The target is a metallophosphoesterase.

Target sequence: MIKIKIMVLGDVHGQTQWLKNVIKKAHRMGVDRILQVGDFGIWTHEAEGHRFLDAVNEELRRVGMKLYFVGGNHENWDHLNWWEKNNAKSSRGHTYVRSHILYTGRVHRWVWGEKGSEKVFQAVGGAVSVDKRTRTVGKTLWLDEEIPERVVYGLEKANRQCDYLFTHDAPSCVPLSNLKPDLDSARHRGYMDRIGRATRPNLWFHGHYHKYMEYSFMHQQGYAFVYGIDRDFQFYSYVILDTETDNVETATGKVIEHGN

Starting minibinder sequence: MLYALPMPEFKSKKERDLFFKVRKAAQEAMETGDERYVKKARELYEYLKKNAEKEGVSEKILKKLEEIAEEAENPELRRKYRKLYRLYSRR

Every structure here is a prediction, and every judgement of binding is drawn from those predictions rather than from measurement.

## Variant 1

Problem. The template, meaning the best design so far, is initially the starting binder. The edits are M to S at position 7 and R to M at position 23. M7, in a loop, pairs its backbone with target E214 and rests against E214, Y215, S216 and F225. R23, in helix 1, hydrogen-bonds to target S216 and touches M218. What happens?

Solution. The variant scores far below the template and cannot be placed reliably on the target. Serine offers little nonpolar surface and methionine cannot replace arginine's hydrogen bond, so either edit could be responsible.

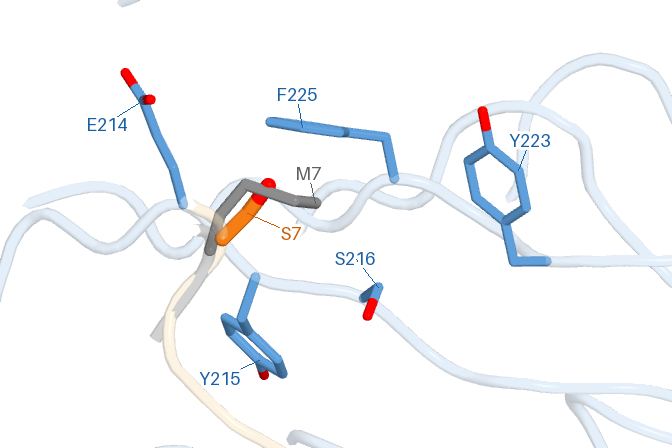
M to S at binder position 7 near target E214, Y215, S216 and F225, with the old side chain gray, the new one orange and target residues blue. Only one of the repeated predictions is pictured each time, with dashes for its possible hydrogen bonds; some don't hold up in repeat predictions, and the text doesn't count them.

## Variant 2

Problem. Helix 1 takes R to N at position 16 and R to S at position 23. R16 hydrogen-bonds to target Y223 and the E257 backbone, and lies against F225. R23 meets target S216 and M218. How do shorter polar residues fare?

Solution. Predicted binding is greatly reduced, and the docking is uncertain. The replacements probably lack arginine's reach, though their effects cannot be separated.

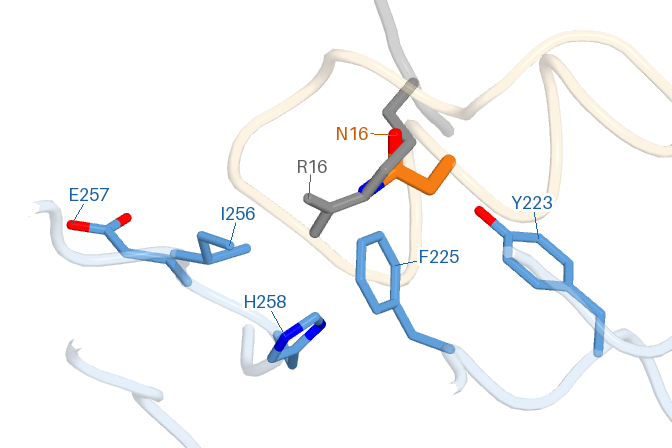
R to N at binder position 16, beside target Y223, F225 and E257.

## Variant 3

Problem. The edit is R to L at position 91, the binder's C-terminus. R91 forms a salt bridge with target E149 but also touches the like-charged R194. What does removing its charge do?

Solution. This is a far poorer predicted binder, with no dependable placement. Losing the salt bridge may contribute, but the contacts do not establish a cause.

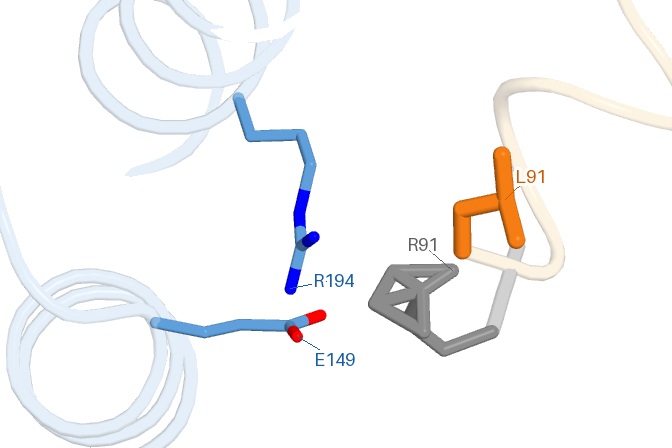
R to L at binder position 91, with target E149 and R194.

## Variant 4

Problem. The only edit is R to F at position 16, where arginine contacts target Y223, F225 and E257. How does a ring fare beside these aromatic neighbours?

Solution. The variant is predicted to bind much more weakly, and its position is unresolved. Phenylalanine cannot make R16's hydrogen bonds, which suggests that nonpolar contact alone is insufficient here.

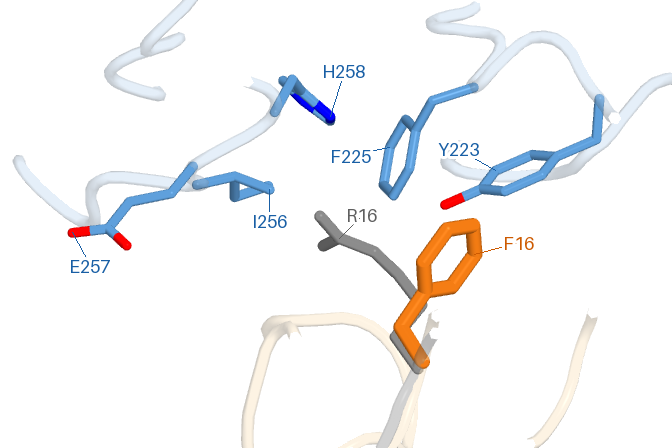
R to F at binder position 16, overlaid on the template's pose near target Y223, F225 and E257.

## Variant 5

Problem. The edits are A to G at position 4 and K to R at position 14. A4, in the opening loop, touches target C173, while K14 in helix 1 has no consistent partner. What is the effect?

Solution. The variant scores above the template and replaces it. G4 only grazes target C173, V174 and P175, R14 still lacks a partner, and binder Y85 gains a hydrogen bond to target R197. Glycine's flexibility might let the binder settle differently, but neither edit can be credited alone.

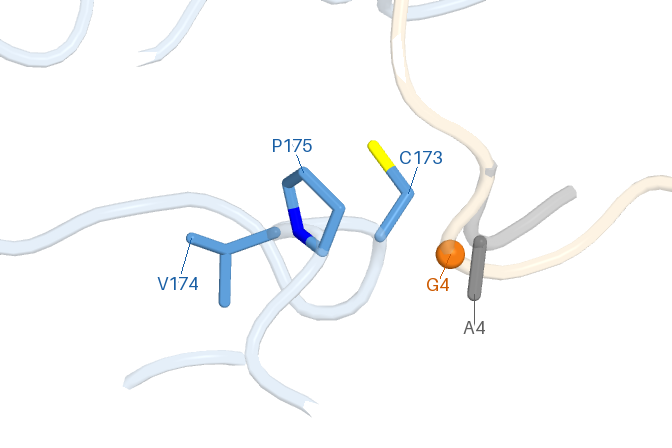
A to G at binder position 4, alongside target C173, V174 and P175.

## Variant 6

Problem. The edits are R to L at position 16 and K to I at position 24. R16 retains its contacts with target Y223, F225 and E257. K24, also in helix 1, touches target M218, Q220 and G222 and hydrogen-bonds to the H219 and Q220 backbone. How do nonpolar replacements compare?

Solution. The variant is expected to be a far weaker binder, and no clear binding mode emerges. Both positions lose their side-chain hydrogen-bond donors, a plausible cause.

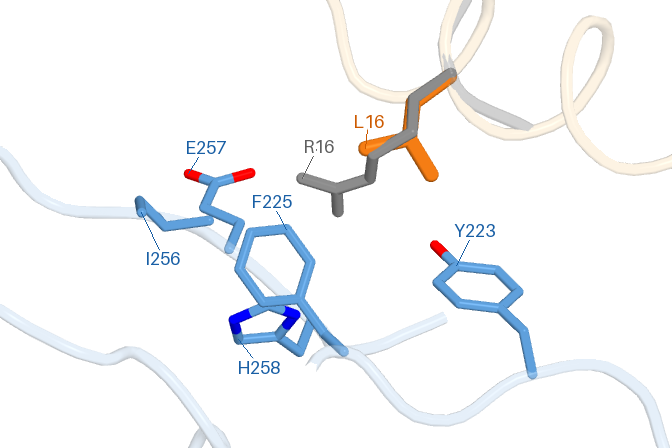
R to L at binder position 16, superimposed on the template's pose by target Y223, F225 and E257.

## Variant 7

Problem. R to L at position 91 is applied to the template carrying G4 and R14. Here R91 merely brushes target R194. What follows?

Solution. Predicted binding is sharply reduced, with no trustworthy placement. This template has no R91 salt bridge to lose, so the contacts leave the drop unexplained.

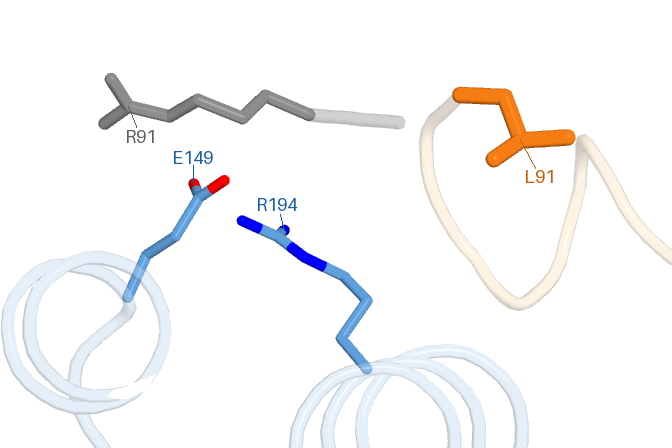
R to L at binder position 91, overlaid on the template's pose with target E149 and R194.

## Variant 8

Problem. The edits are P to V at position 6 and R to K at position 16. P6, in the opening loop, sits against target P175, and R16 meets target Y223, F225 and E257. How does this pair compare?

Solution. It scores far below the template, and its docking is unclear. Lysine keeps the charge but lacks arginine's flat, branched hydrogen-bonding group, while valine may loosen a loop that proline stiffens. Either could matter.

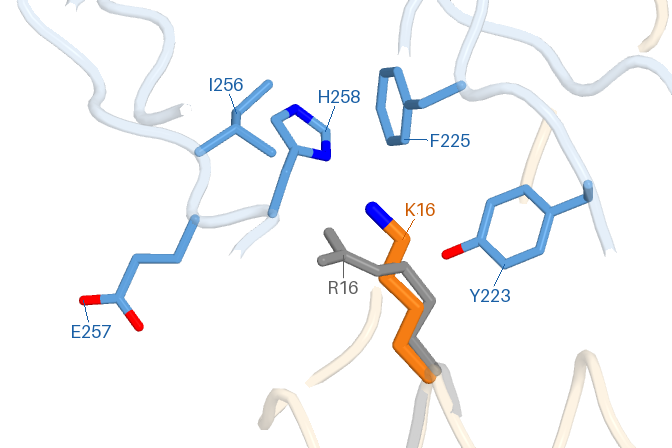
R to K at binder position 16, laid over the template's pose near target Y223, F225 and E257.

## Variant 9

Problem. The edits are P to W at position 6, opposite target P175, and R to F at position 16, whose arginine contacts target Y223, F225 and E257. What do the aromatic residues do together?

Solution. The variant is a much poorer predicted binder, with no credible arrangement on the target. The position 16 edit caused a similar drop alone in variant 4, so little can be concluded about W6.

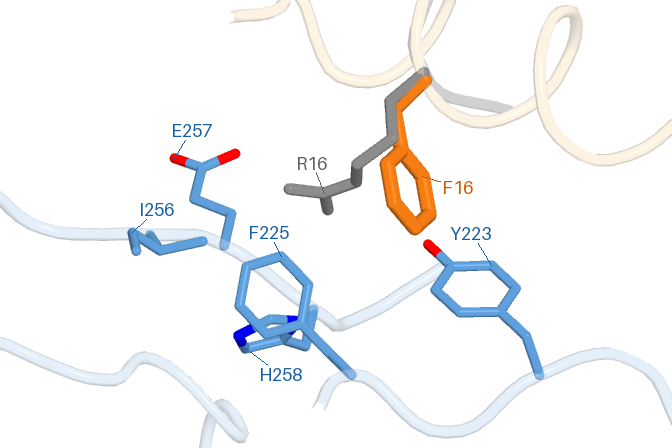
R to F at binder position 16, shown on the template's pose with target Y223, F225 and E257.

## Variant 10

Problem. The edit is Q to W at position 27 in helix 1, where glutamine touches target M218. What does a larger side chain do?

Solution. The variant is predicted to bind much more tightly and becomes the template. W27 lies against target M218, H219 and Q220, although binder K24 loses its hydrogen bond to the H219 backbone. The broad indole ring probably covers enough of this strand end and loop to outweigh that loss.

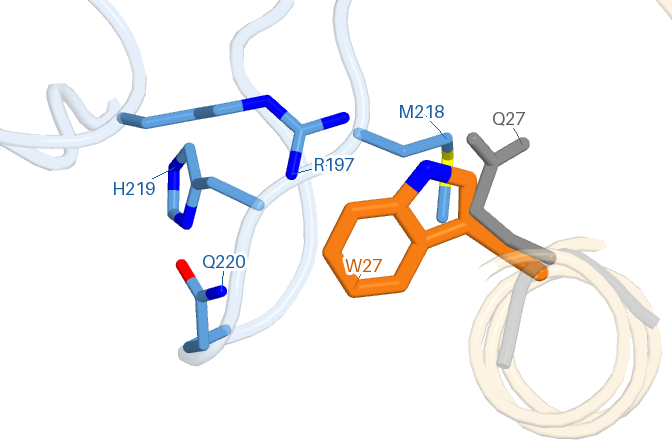
Q to W at binder position 27, with target M218, H219 and Q220.

## Variant 11

Problem. The edits are G to Y at position 4 and W to N at position 27. G4 skims target C173, V174 and P175, while W27 covers target M218, H219 and Q220. What comes of shifting the bulk?

Solution. Predicted binding is greatly reduced, and the binder's location is uncertain. Losing the indole surface is a likely cause, though tyrosine might also crowd the loop.

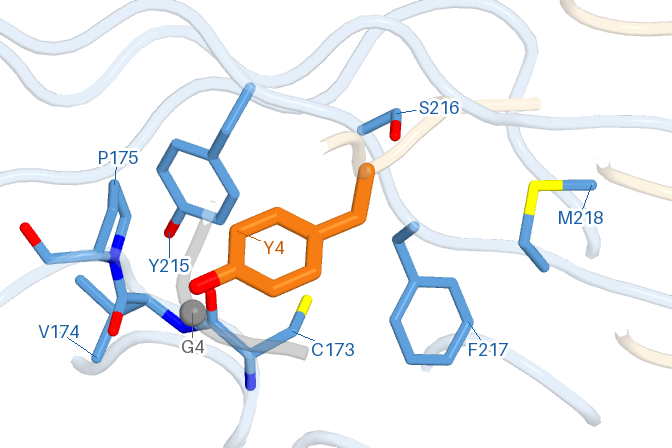
G to Y at binder position 4, overlaid on the template's pose near target C173, V174 and P175.

## Variant 12

Problem. The edits are E to R at position 31 and R to E at position 91. E31, in helix 1, forms a salt bridge with target R197, and R91 lightly touches target E149. What does swapping the charges do?

Solution. Predicted binding is essentially unchanged, and the template stays. R31 grazes target Q220, and E91 has no lasting contact. Binder K24 gains contact with target Q220, binder Y88 gains a hydrogen bond involving backbone with target R197, and binder Y3 leaves target C173. Gains and losses may cancel.

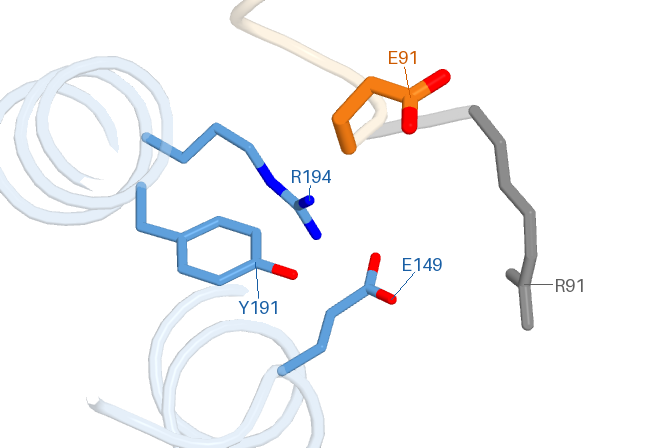
R to E at binder position 91 near target E149, Y191 and R194, with the old binder laid onto the new pose.

## Variant 13

Problem. R to L at position 91 is now made in the W27 template, where R91 just reaches target E149. How does it compare?

Solution. The variant is expected to be a weaker binder. L91 finds no stable partner, and binder Y3 loses contact with target C173. An exposed leucine may offer nothing in return, but these small changes do not fully explain the result.

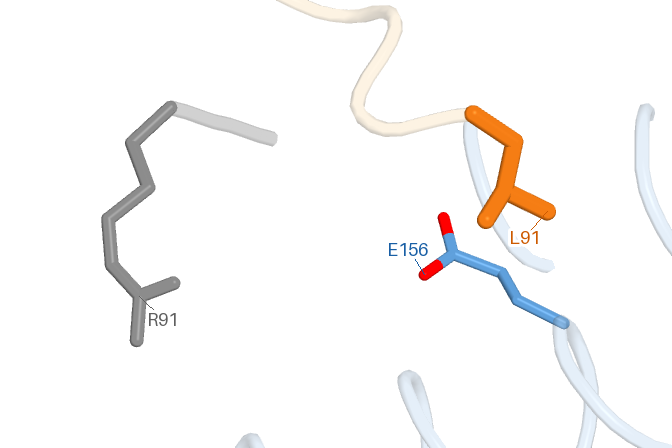
R to L at binder position 91 with target E156, the old binder overlaid on the new pose.

## Variant 14

Problem. The edits are G to R at position 4, which skims target C173, V174 and P175, and R to S at position 16, which contacts target Y223, F225 and E257. What does relocating the arginine do?

Solution. The variant scores far below the template and docks differently. R4 has no regular partner, while S16 hydrogen-bonds to target R231 and touches F233. This fits R16 holding the binder in place, although R4 may contribute to the shift.

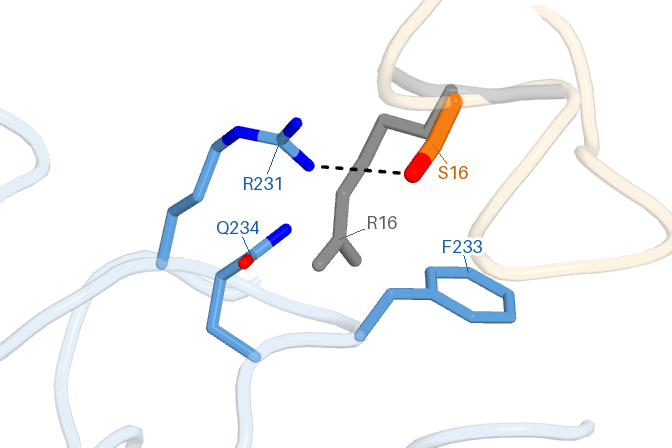
R to S at binder position 16 near target R231, F233 and Q234, with the old binder laid onto the new pose.

## Variant 15

Problem. The edits are Y to K at position 85 and R to L at position 91. Y85, in helix 4, rests against target R197, and R91 brushes target E149. What does the combination do?

Solution. Predicted binding is improved, and this becomes the template. L91 now nestles against target A186 and R187, while K85 sits near the like-charged target R197. Binder K24 gains contact with target Q220, and binder Y3 loses target C173. Only K85 distinguishes this from variant 13, so it may let the tail shift and give leucine a surface to cover. K85 is untested without L91.

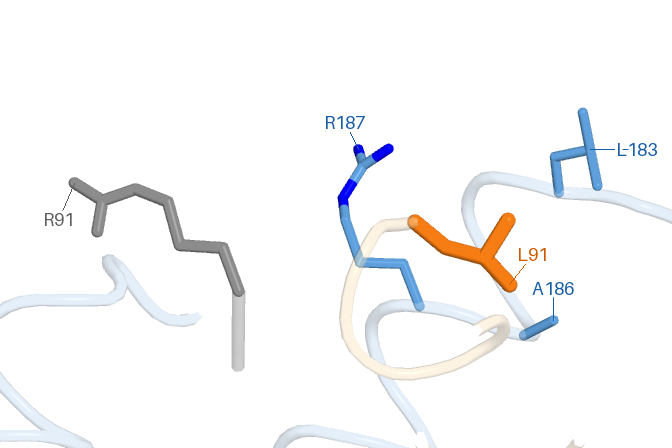
R to L at binder position 91 by target L183, A186 and R187, with the old binder overlaid on the new pose.

## Variant 16

Problem. The edits are M to F at position 7 and W to Q at position 27. M7 lies against target E214, Y215, S216 and F225, with a backbone hydrogen bond to E214. W27 covers target M218, H219 and Q220. What is the outcome?

Solution. The variant is predicted to bind far more weakly and has no well-defined placement. Restoring glutamine undoes the large gain of variant 10, which may be explanation enough. The rigid F7 might also fit less well than flexible methionine.

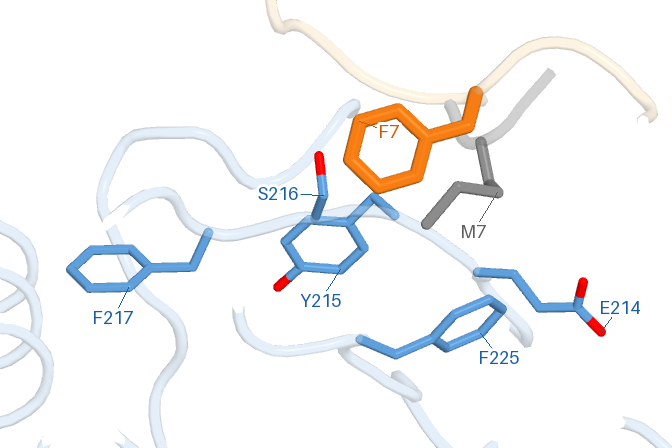
M to F at binder position 7, superimposed on the template's pose near target E214, Y215, S216 and F225.

## What the target wants

The best design is variant 15, which carries G4, R14, W27, K85 and L91. It is a far better predicted binder than the start, with a confidently modelled interface.

Final sequence: MLYGLPMPEFKSKRERDLFFKVRKAAWEAMETGDERYVKKARELYEYLKKNAEKEGVSEKILKKLEEIAEEAENPELRRKYRKLKRLYSRL

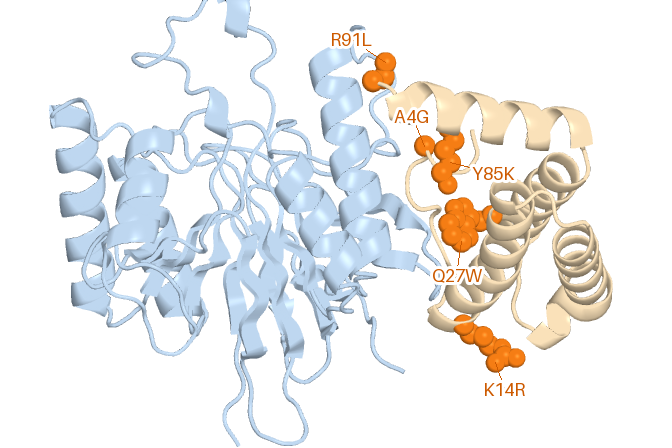
The final complex, with the target pale blue, the binder pale orange and side chains that differ from the start as orange spheres.

The predictions favor an interface carried by helix 1 and the loop before it. The best-supported choices are arginine at binder position 16, hydrogen-bonding to target Y223 and the E257 backbone, and tryptophan at 27, spread over target M218, H219 and Q220. Every variant that replaces either is a far poorer predicted binder.

They also favor keeping binder P6 against target P175, flexible, nonpolar M7 along the E214 strand, and the long hydrogen-bond donors R23 and K24 facing target S216 and Q220. These are only edited alongside other positions, so the evidence is weaker. Binder K13, by target E257 to G259, and F20, over target S216, M218 and Y223, make contacts but are untested.

At the edges, the predictions favor G4 together with R14, and L91 together with K85. They argue against shortening the arginine at 16 or making it nonpolar, shrinking the tryptophan at 27, and placing leucine at 91 on its own.